# Substitutions in an antibody Fv against an HTH cro/C1-type protein

The surface this binder covers combines helical patches, a neighboring loop and the C-terminal tail of the target, an HTH cro/C1-type domain-containing protein from Alphaproteobacteria. The sequence used may represent just one domain.

Target: MLPVQCRMARVALNLGVRDLAVAAKVSTQTISRFERGDELKPSTIAAIRTALESAGVELIPENGGGPGVRLKKP

Starting Fv: VH: EVQLQQSGPELVKPGASVKMSCKASGYTFTAYAMHWVKQKPGQGLEWIGYIDPDDDSTKYNEKFKGKATLTSDKSSSTAYMELSSLTSEDSAVYYCARLRPEHYWGQGTLVTVSA VL: DIVMTQSPATLSVTPGDRVSLSCRASQSPGLRLHWYRQKSHESPRLLIKYKFFLDSGIPSRFSGSGSGSDFTLSINSVEPEDVGVYYCQNPGSDEVTFGSGTKLEIK

Backbone model:
Amino acid sequence: MLPVQCRMARVALNLGVRDLAVAAKVSTQTISRFERGDELKPSTIAAIRTALESAGVELIPENGGGPGVRLKKP
Amino acid sequence: EVQLQQSGPELVKPGASVKMSCKASGYTFTAYAMHWVKQKPGQGLEWIGYIDPDDDSTKYNEKFKGKATLTSDKSSSTAYMELSSLTSEDSAVYYCARLRPEHYWGQGTLVTVSA
Amino acid sequence: DIVMTQSPATLSVTPGDRVSLSCRASQSPGLRLHWYRQKSHESPRLLIKYKFFLDSGIPSRFSGSGSGSDFTLSINSVEPEDVGVYYCQNPGSDEVTFGSGTKLEIK
């Protein structure tokens, strides 16, 4: 999961940085650091990704297009 | 200032059909699904289905297949629901709603089915 | 689909009381659980999104909690304007589901 995908997902869910931090059980600084490109442990990135996926996010890899996100319907 | 403006109340006879509208403003109509919800007097909320105005794809609650038909008109940013073969069980308020990412509801359309 | 059971069906309270409304899901919805309030003759209003988070403009006396399949909406000091019916809602994988509702009324 890329930093830009995390920001895309949060905006798509209409959640702030603090909201995602609560959902992922990480600090607000952790989310902010990730989104600005700082290096995080893989386990921390996985926790953030799990929270986003449990909220209905699908991450779209770079496979012919740029990286993206999609929301599950409904 | 997102707004969902629904058509006015309908008084109709059993066996007839009724078509109601939901006009969206303040956002890109084709970017978000439009949901429909039924509420009988004094009762809870019941999801009918949604339409995606981008490609007109629909999903229905199984209970409403054959009862409700969802359509949209991109040029007027308006979603429609038609109810067929009306009975007294169809007397309710019907809401349109955008449920993601923010939640917006229309004011509701009252349908009264009376002999 | 997920069946959502709300309890109690009706709750009669005095202004200032702390109250808790329960919603139980037949399977875990993850974070995809929302709470609405519907006042008499009004459209539903979103209160809490994704289990925990207040929607914009909702007073801080409202809060959401829960784990697994059990969820709670709490009001720490009920005001007269809080009268209405409260619904939990899950978008599901296929269909949107609403709970049966809890009517909150003032004694």
């Amino acid at each position: 999961m890329l930093p830009v995908q995390c920001r895309m997902a949060r905006v798509a869910l209409n959640l702030g940085v603090r909201d995602l931090a609560v959902a992922a059980k990480v600090s607000t600084q952790t989310i902010s650091r990730f989104e600005r490109g700082d290096e995080l442990k893989p386990s921390t990135i996985a926790a953030i990704r799990t929270a986003l996926e449990s909220a209905g996010v699908e991450l779209i890899p770079e496979n012919g297009g740029g990286p993206g996100v999609r929301l599950k319907k409904p | 200032e997102v707004q969902l403006q629904q058509s006015g109340p309908e008084l109709v006879k059993p066996g007839a059909s009724v078509k109601m509208s939901c006009k969206a403003s303040g956002y890109t109509f084709t970017a978000y699904a439009m949901h429909w919800v039924k509420q009988k007097p004094g009762q809870g909320l019941e999801w009918i289905g949604y339409i995606d105005p981008d490609d007109d794809s629909t999903k229905y609650n199984e209970k409403f297949k054959g009862k409700a038909t969802l359509t949209s008109d991109k040029s007027s940013s308006t979603a429609y629901m038609e109810l067929s073969s009306l009975t007294s069980e169809d007397s309710a308020v019907y809401y349109c709603a955008r449920l993601r990412p923010e939640h917006y509801w229309g004011q509701g359309t009252l349908v009264t089915v009376s002999a | 689909d997920i069946v959502m059971t709300q309890s109690p069906a009706t709750l009669s309270v005095t202004p200032g009381d702390r109250v808790s409304l329960s919603c139980r899901a037949s399977q875990s919805p993850g974070l995809r659980l929302h709470w609405y309030r519907q006042k008499s003759h009004e459209s539903p209003r979103l209160l809490i999104k994704y289990k925990f988070f207040l929607d914009s403009g909702i007073p801080s006396r409202f809060s959401g909690s829960g784990s697994g399949s059990d969820f709670t909406l709490s009001i720490n000091s009920v005001e007269p304007e809080d009268v209405g019916v409260y619904y939990c809602q899950n978008p599901g994988s296929d269909e949107v589901t609403f709970g049966s509702g809890t009517k909150l009324e003032i004694k």

Every structure and effect here comes from comparing computed models, and none is measured. Numbering runs sequentially along each chain, without an antibody numbering scheme. Binder residues are marked VH or VL, and unmarked residues belong to the target. Each trial is compared with the parent sequence, the best design up to that point.

At the start, VL CDR-L2 lies against Leu13, Leu15, Asp19, Val22 and Ala55, while CDR-L1 meets Ser54 and Ala55. VH and CDR-L3 engage the tail, from Leu71 to Pro74.

## VH p.Asp52Asn, VL p.Tyr50Asn/p.Pro91Val/p.Val96Ile

What follows from two new asparagines and two aliphatic substitutions in CDR-L3? The set is predicted to impair binding, and no reliable complex emerges. In the parent, VH Asp52 forms a salt bridge with Lys73, and VL Tyr50 rests against Leu13, Leu15 and Ala55. Asparagine has neither the charge nor the ring, which may matter more than the changes beside Pro74.

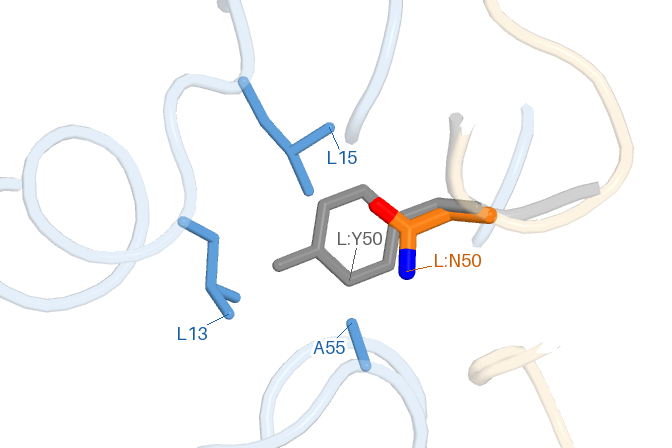
VL p.Tyr50Asn is shown with Leu13, Leu15 and Ala55, with the old side chain gray, the new one orange and target residues blue, as in all close-ups. Here and below, any dashes link polar atoms that lie close in one sampled model; some don't hold up in repeat predictions, and the text doesn't count them.

## VH p.Arg100Glu, VL p.Leu31Phe/p.Tyr50Trp

How does a charge reversal fare alongside two larger hydrophobic residues? It is expected to hurt badly, leaving the binder's placement uncertain. VH Arg100 contacts Leu71 and hydrogen-bonds to the tail's backbone, but a glutamate side chain cannot donate such bonds. The larger VL rings might also crowd Ala55.

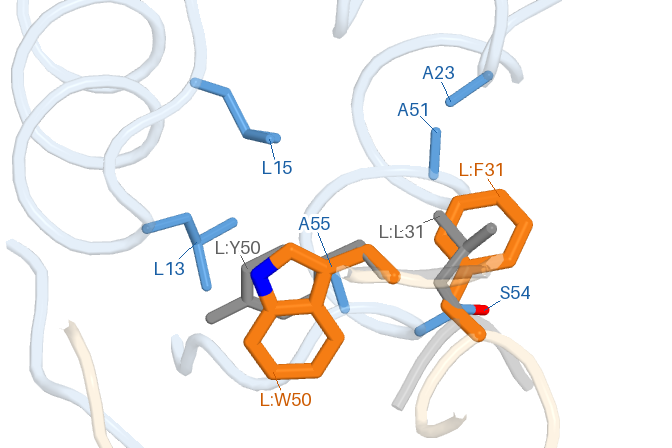
VL p.Leu31Phe/p.Tyr50Trp appears with Leu13, Leu15, Ala23, Ala51, Ser54 and Ala55.

## VL p.Gly92Tyr/p.Asp94Tyr

What do two tyrosines do in CDR-L3? They are computed to be unfavorable, with no dependable binding arrangement. Both original residues only graze the tail, so lost contacts explain little. Replacing flexible glycine could strain the loop.

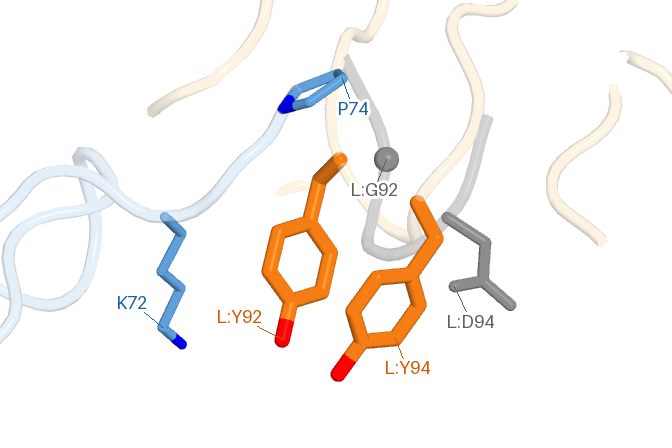
VL p.Gly92Tyr/p.Asp94Tyr is drawn with Lys72 and Pro74.

## VL p.Gly30Lys/p.Gly92Tyr

What if glycines in CDR-L1 and CDR-L3 both gain side chains? The pair is predicted to impair binding, and the complex is again poorly defined. VL Gly30 only brushes Ser54 in the parent. Suspicion falls on VL Tyr92, shared with the previous trial, though it is not tested alone.

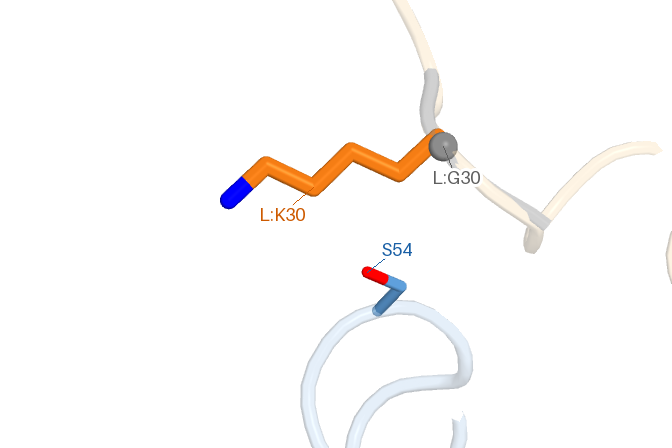
VL p.Gly30Lys is shown with Ser54.

## VL p.Pro91Arg/p.Asp94Tyr

How does CDR-L3 respond to an arginine and a tyrosine? This pair is predicted to improve binding. Where VL Pro91 merely skims Pro74, arginine hydrogen-bonds to its backbone, plausibly because the long side chain can reach an exposed oxygen at the chain's end. VL Tyr94 stays peripheral, and VL Leu31 gains side-chain contact with Ser54. Both substitutions enter the parent sequence.

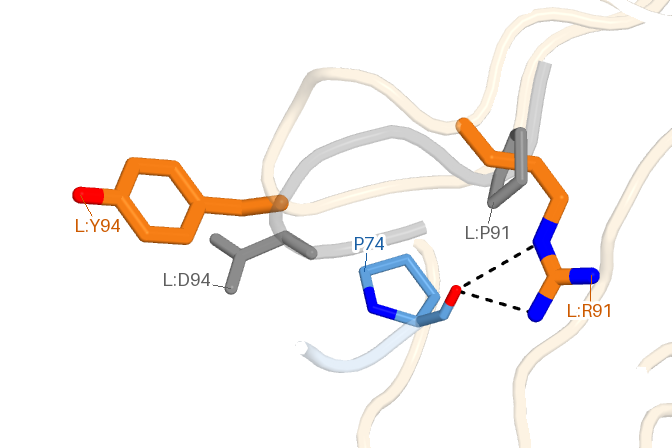
VL p.Pro91Arg/p.Asp94Tyr appears with Pro74.

## VH p.Asp52Tyr, VL p.Leu31Met/p.Tyr50Leu/p.Arg91Tyr

What happens when four contacting residues change together? The result is computed to be strongly unfavorable, without a trustworthy complex. The tyrosines remove the charges that face Lys73 and Pro74, while methionine and leucine reshape the nonpolar contact around Ala55. Their separate costs are unknown.

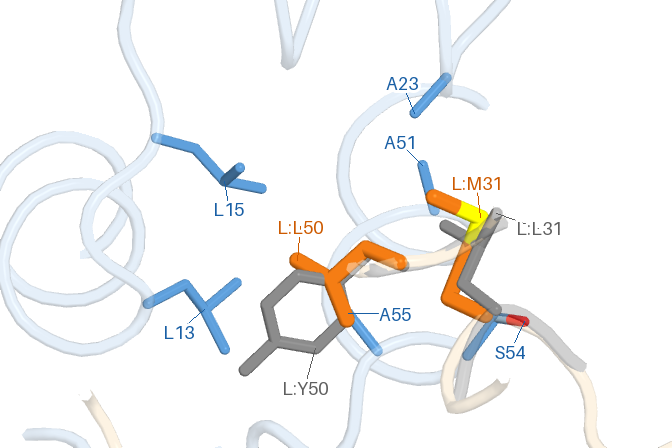
VL p.Leu31Met/p.Tyr50Leu is laid onto the earlier design's pose, with Leu13, Leu15, Ala23, Ala51, Ser54 and Ala55.

## VH p.Pro101Leu, VL p.Gly30Lys/p.Lys51Ala

What comes of three substitutions at the interface's margins? They are expected to help. VH Leu101 in CDR-H3 settles against Ala12, which proline hardly reaches, and VL Lys30 makes fuller contact with Ser54. VL position 51 has no steady contact before or after, and VL Leu31 loses the target's Ala51. The longer side chains probably cover more surface, and all three substitutions are kept.

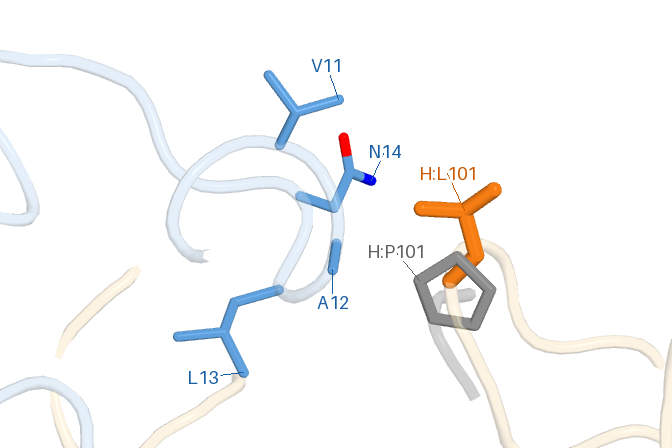
VH p.Pro101Leu is drawn with Val11, Ala12, Leu13 and Asn14.

## VH p.Ala33Asp, VL p.Leu33Phe/p.Ser93Ala

How does an acid in CDR-H1 combine with two VL changes? A large impairment of binding is predicted, with no reliable placement. Neither position 33 steadily touches the target in the parent, and VL Ser93 only grazes Pro74. The contacts do not explain this result.

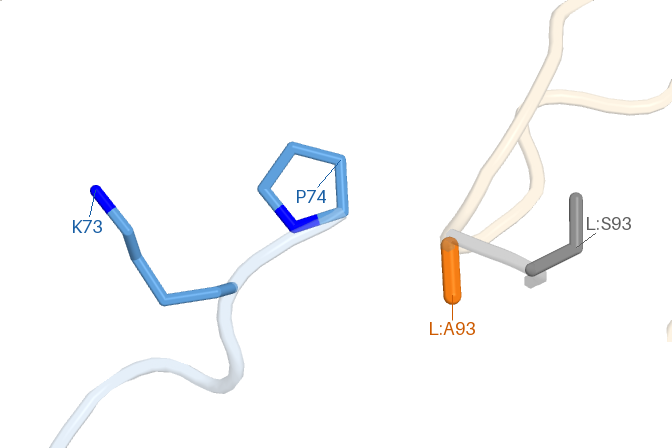
VL p.Ser93Ala is shown with Lys73 and Pro74.

## VH p.Ala33Asp/p.Asp56Gly

What if CDR-H1 gains that acid while CDR-H2 loses one? This is expected to hurt severely, and the complex remains unresolved. Neither original residue has a steady target contact. Glycine might loosen CDR-H2, but the cause is unclear.

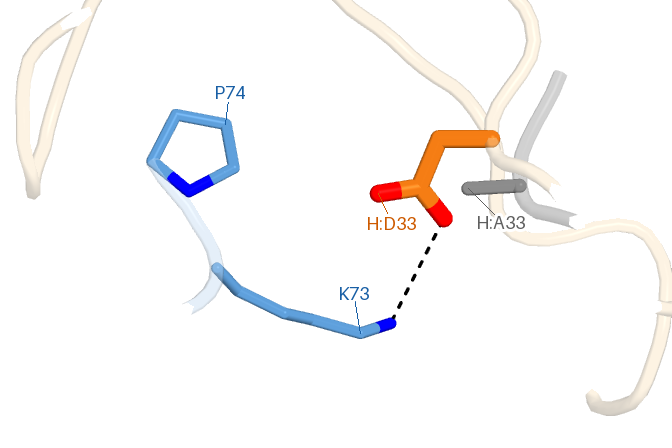
VH p.Ala33Asp appears with Lys73 and Pro74.

## VH p.Ala33Asp/p.Asp55Ser, VL p.Phe53Ile/p.Val96Ile

And how does that acid fare with a serine and two isoleucines? The combination is computed to be favorable, and all four substitutions join the parent sequence. VH Asp33 lies against Lys73 and forms a salt bridge, giving that lysine a second acidic partner. VL Ile53 preserves contact with Leu15, Asp19 and Val22, VL Ile96 stays against Pro74, and VH Ser55 makes no steady contact.

Elsewhere, VL Leu31 regains Ala51 and VL Arg91 draws against Pro74, while VL Arg32 loses a bond to the Lys72 backbone. The salt bridge is a tempting explanation, but the two preceding trials suggest that the value of VH Asp33 depends on its companions.

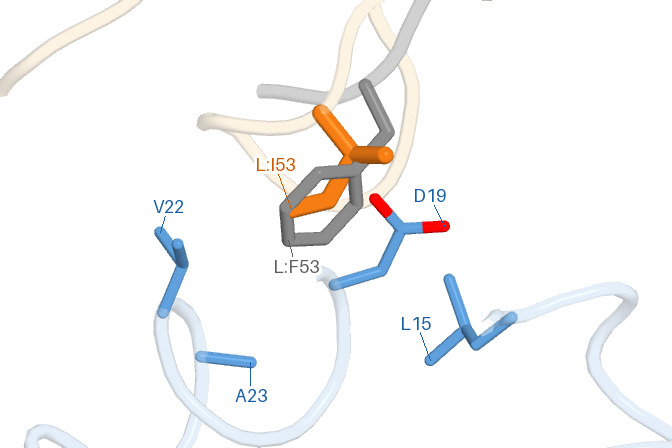
VL p.Phe53Ile is drawn with Leu15, Asp19, Val22 and Ala23.

## VL p.Pro29Leu/p.Ser93Ala

What is the effect of replacing a CDR-L1 proline and a CDR-L3 serine? The pair is predicted to impair binding sharply. VL Leu29 only brushes Ser54, as proline does, but VL Leu31 loses Ala51 and Ala55, and VL Arg32 loses its bond to Pro74. New contacts, including VL Ala93 against Lys72, do not compensate. The rigid proline may hold CDR-L1 in shape.

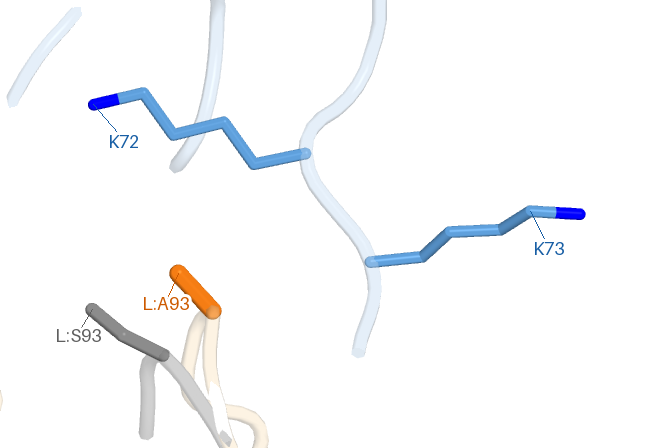
VL p.Ser93Ala is shown with Lys72 and Lys73.

## VL p.Pro29Leu/p.Ile53Phe/p.Glu95Pro

What if that leucine comes with a restored phenylalanine and a new proline? This is computed to be highly unfavorable. VL Leu29 stays peripheral, VL Phe53 trades Val22 for Ala23, and VL Pro95 loses glutamate's faint contact with Pro74. VL Tyr94 closes on the tail, but VH Asp33 and VH Tyr50 lose close contacts there, suggesting that the tail sits differently.

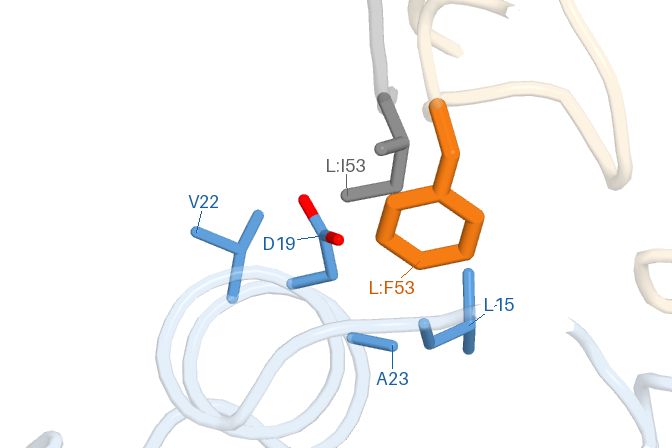
VL p.Ile53Phe appears with Leu15, Asp19, Val22 and Ala23.

## VL p.Phe52Leu/p.Ser93Ala

How do two smaller side chains compare? Predicted binding is about the same, so the parent stays. VL Leu52 covers Val22 as phenylalanine does, and VL Ala93 stays marginal. Bonds to the Lys72 and Leu13 backbones appear, while VL Arg91 eases away from Pro74. An aromatic ring seems dispensable beside Val22.

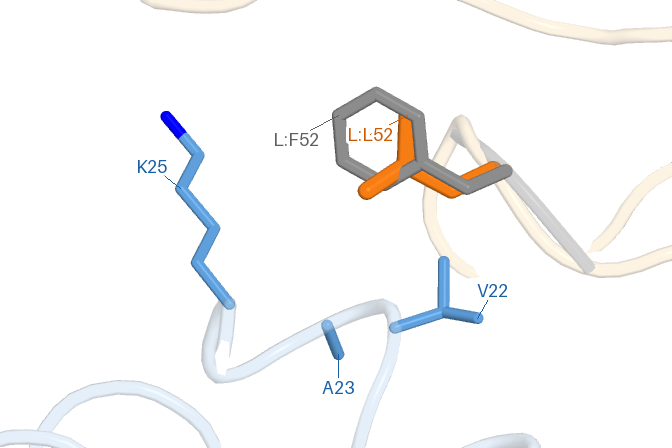
VL p.Phe52Leu is drawn with Val22, Ala23 and Lys25.

## VH p.Glu102Pro, VL p.Pro29Leu

What if CDR-H3 gains a proline while CDR-L1 loses one? The exchange is expected to hurt greatly. VH Pro102 cannot reproduce glutamate's hydrogen bond to Asn14. VH Asp52 loses its salt bridge, VH Arg100 loses its bond to Lys72, and VL Lys30 and VL Arg32 come near that lysine's like charge. VL Leu29 still only skims Ser54, yet it is common to three steep predicted declines.

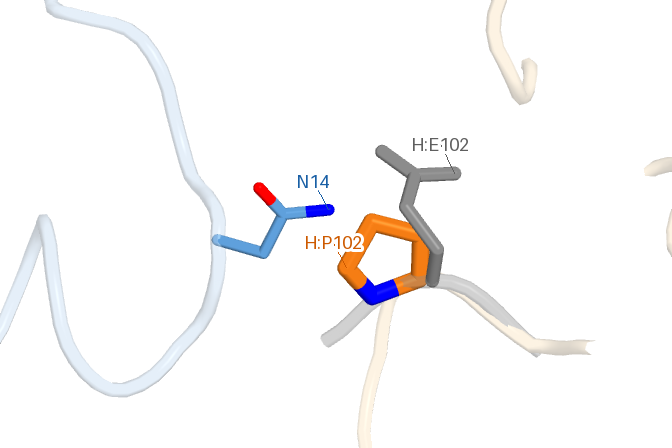
VH p.Glu102Pro is shown with Asn14.

## VH p.Ser57Asn, VL p.Phe52Leu

What does the CDR-L2 leucine do alongside a CDR-H2 asparagine? The pair is computed to be roughly neutral and is not kept. VH position 57 has no steady contact either way, and VL Leu52 now only grazes Val22 and Ala23. VL Leu31 and VL Arg91 also lose some contact, with little apparent cost.

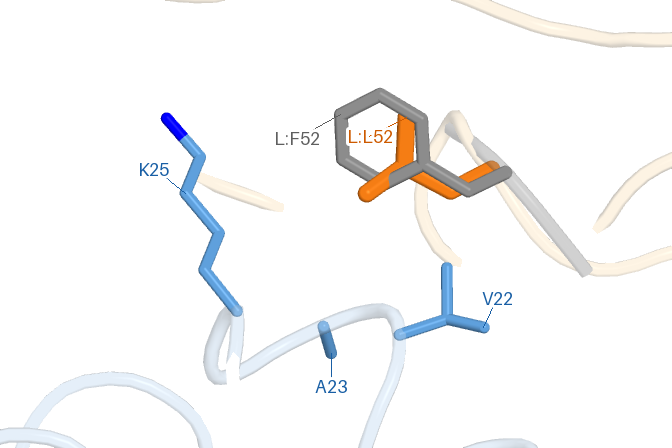
VL p.Phe52Leu appears with Val22, Ala23 and Lys25.

## VL p.Leu54Pro/p.Asp55Glu/p.Ser93Ala

How much does the far end of CDR-L2 matter, changed together with the CDR-L3 serine? Little difference in binding is expected, and the parent stands. VL Pro54, like leucine, makes no steady contact, the longer VL Glu55 just reaches Asn14, and VL Ala93 remains at the tail's edge. These positions appear to contribute little directly.

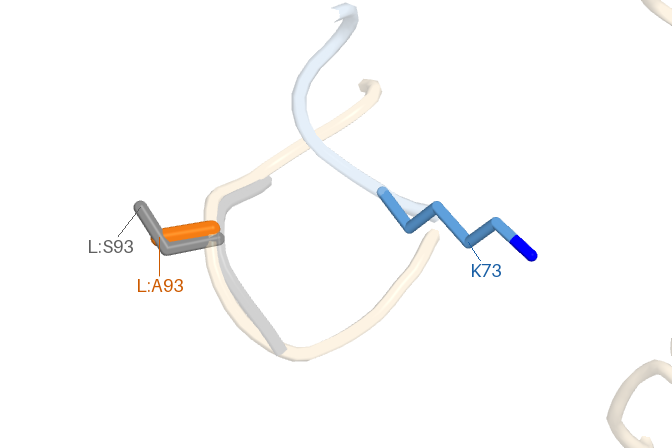
VL p.Ser93Ala is drawn with Lys73.

## VH p.Asp33Leu, VL p.Ser93Asp/p.Tyr94Met

What if CDR-H1 gives up its acid and CDR-L3 gains an acid and a methionine? The set is predicted to impair binding. VH Leu33 cannot form the salt bridge, and VH Tyr50 also leaves Lys73, although VH Arg100 gains a bond to Pro74. VL Asp93 and VL Met94 touch the tail only lightly. A nearby acid apparently cannot replace one positioned to pair with Lys73.

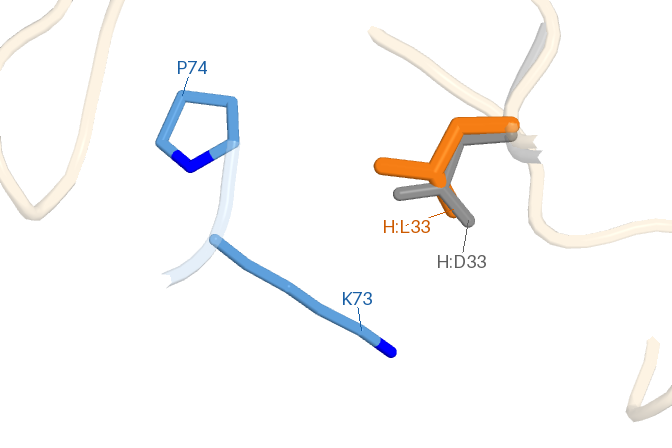
VH p.Asp33Leu is shown with Lys73 and Pro74.

## VH p.Arg100Gln, VL p.Leu31Asp/p.Tyr50Ser/p.Gly92Phe

How do three polar replacements and a new phenylalanine fare? They are computed to be very unfavorable, yielding no credible complex. Glutamine lacks arginine's charge and reach toward Leu71 and Lys72. Aspartate and serine probably suit the nonpolar patch around Ala55 poorly, and a ring again replaces VL Gly92.

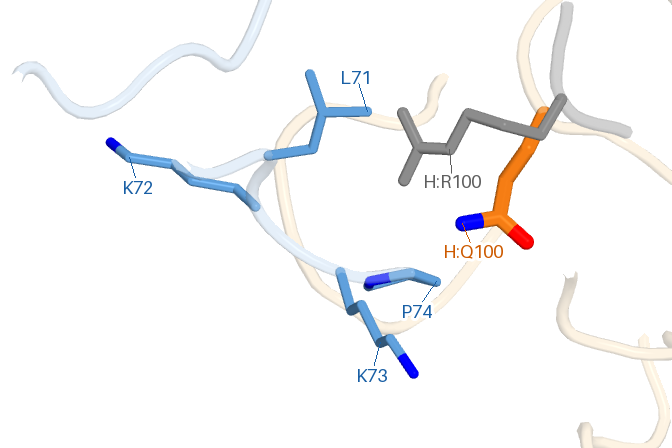
VH p.Arg100Gln is laid onto the earlier design's pose, with Leu71, Lys72, Lys73 and Pro74.

## What this target wants from a binder

The best design carries VH p.Ala33Asp/p.Asp55Ser/p.Pro101Leu and VL p.Gly30Lys/p.Lys51Ala/p.Phe53Ile/p.Pro91Arg/p.Asp94Tyr/p.Val96Ile. It is predicted to bind far better than the start, with a confidently modelled interface.

Final Fv: VH: EVQLQQSGPELVKPGASVKMSCKASGYTFTAYDMHWVKQKPGQGLEWIGYIDPDSDSTKYNEKFKGKATLTSDKSSSTAYMELSSLTSEDSAVYYCARLRLEHYWGQGTLVTVSA VL: DIVMTQSPATLSVTPGDRVSLSCRASQSPKLRLHWYRQKSHESPRLLIKYAFILDSGIPSRFSGSGSGSDFTLSINSVEPEDVGVYYCQNRGSYEITFGSGTKLEIK

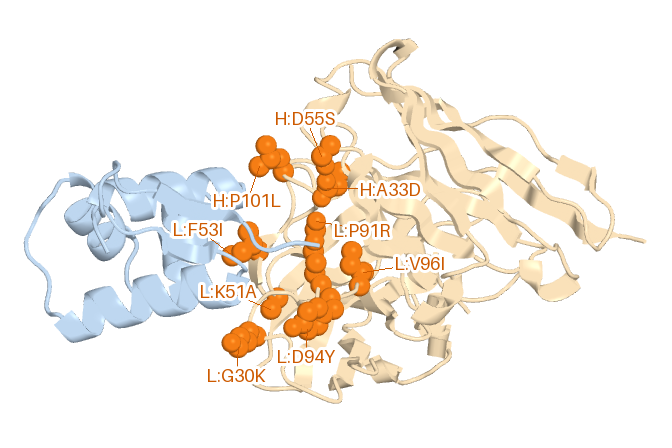
The whole final complex shows the target in pale blue, the binder in pale orange and side chains that differ from the start as orange spheres.

At the tail, the predictions favor acids at VH 33 and 52 for Lys73, with VH Tyr50 alongside and VL Ile96 against Pro74. Arginines at VH 100, VL 32 and VL 91 supply hydrogen bonds to the tail's backbone. Pro74 ends the modelled chain, so its contacts could differ in a longer protein.

On the helical face, they favor nonpolar surface: VL Leu31 against Ala51, Ser54 and Ala55, VL Tyr50 against Leu13, Leu15 and Ala55, and VL Ile53 against Leu15 and Val22. VL 52 accepts phenylalanine or leucine. Asn14 takes hydrogen bonds from VH Glu102 and, at its backbone, from framework residue VL Lys49.

The predictions disfavor sets that replace VL Pro29, put a ring at VL Gly92, remove an acid paired with Lys73, or alter VH Arg100, VL Leu31 or VL Tyr50. Because every trial combines substitutions, these position-level lessons remain inferences.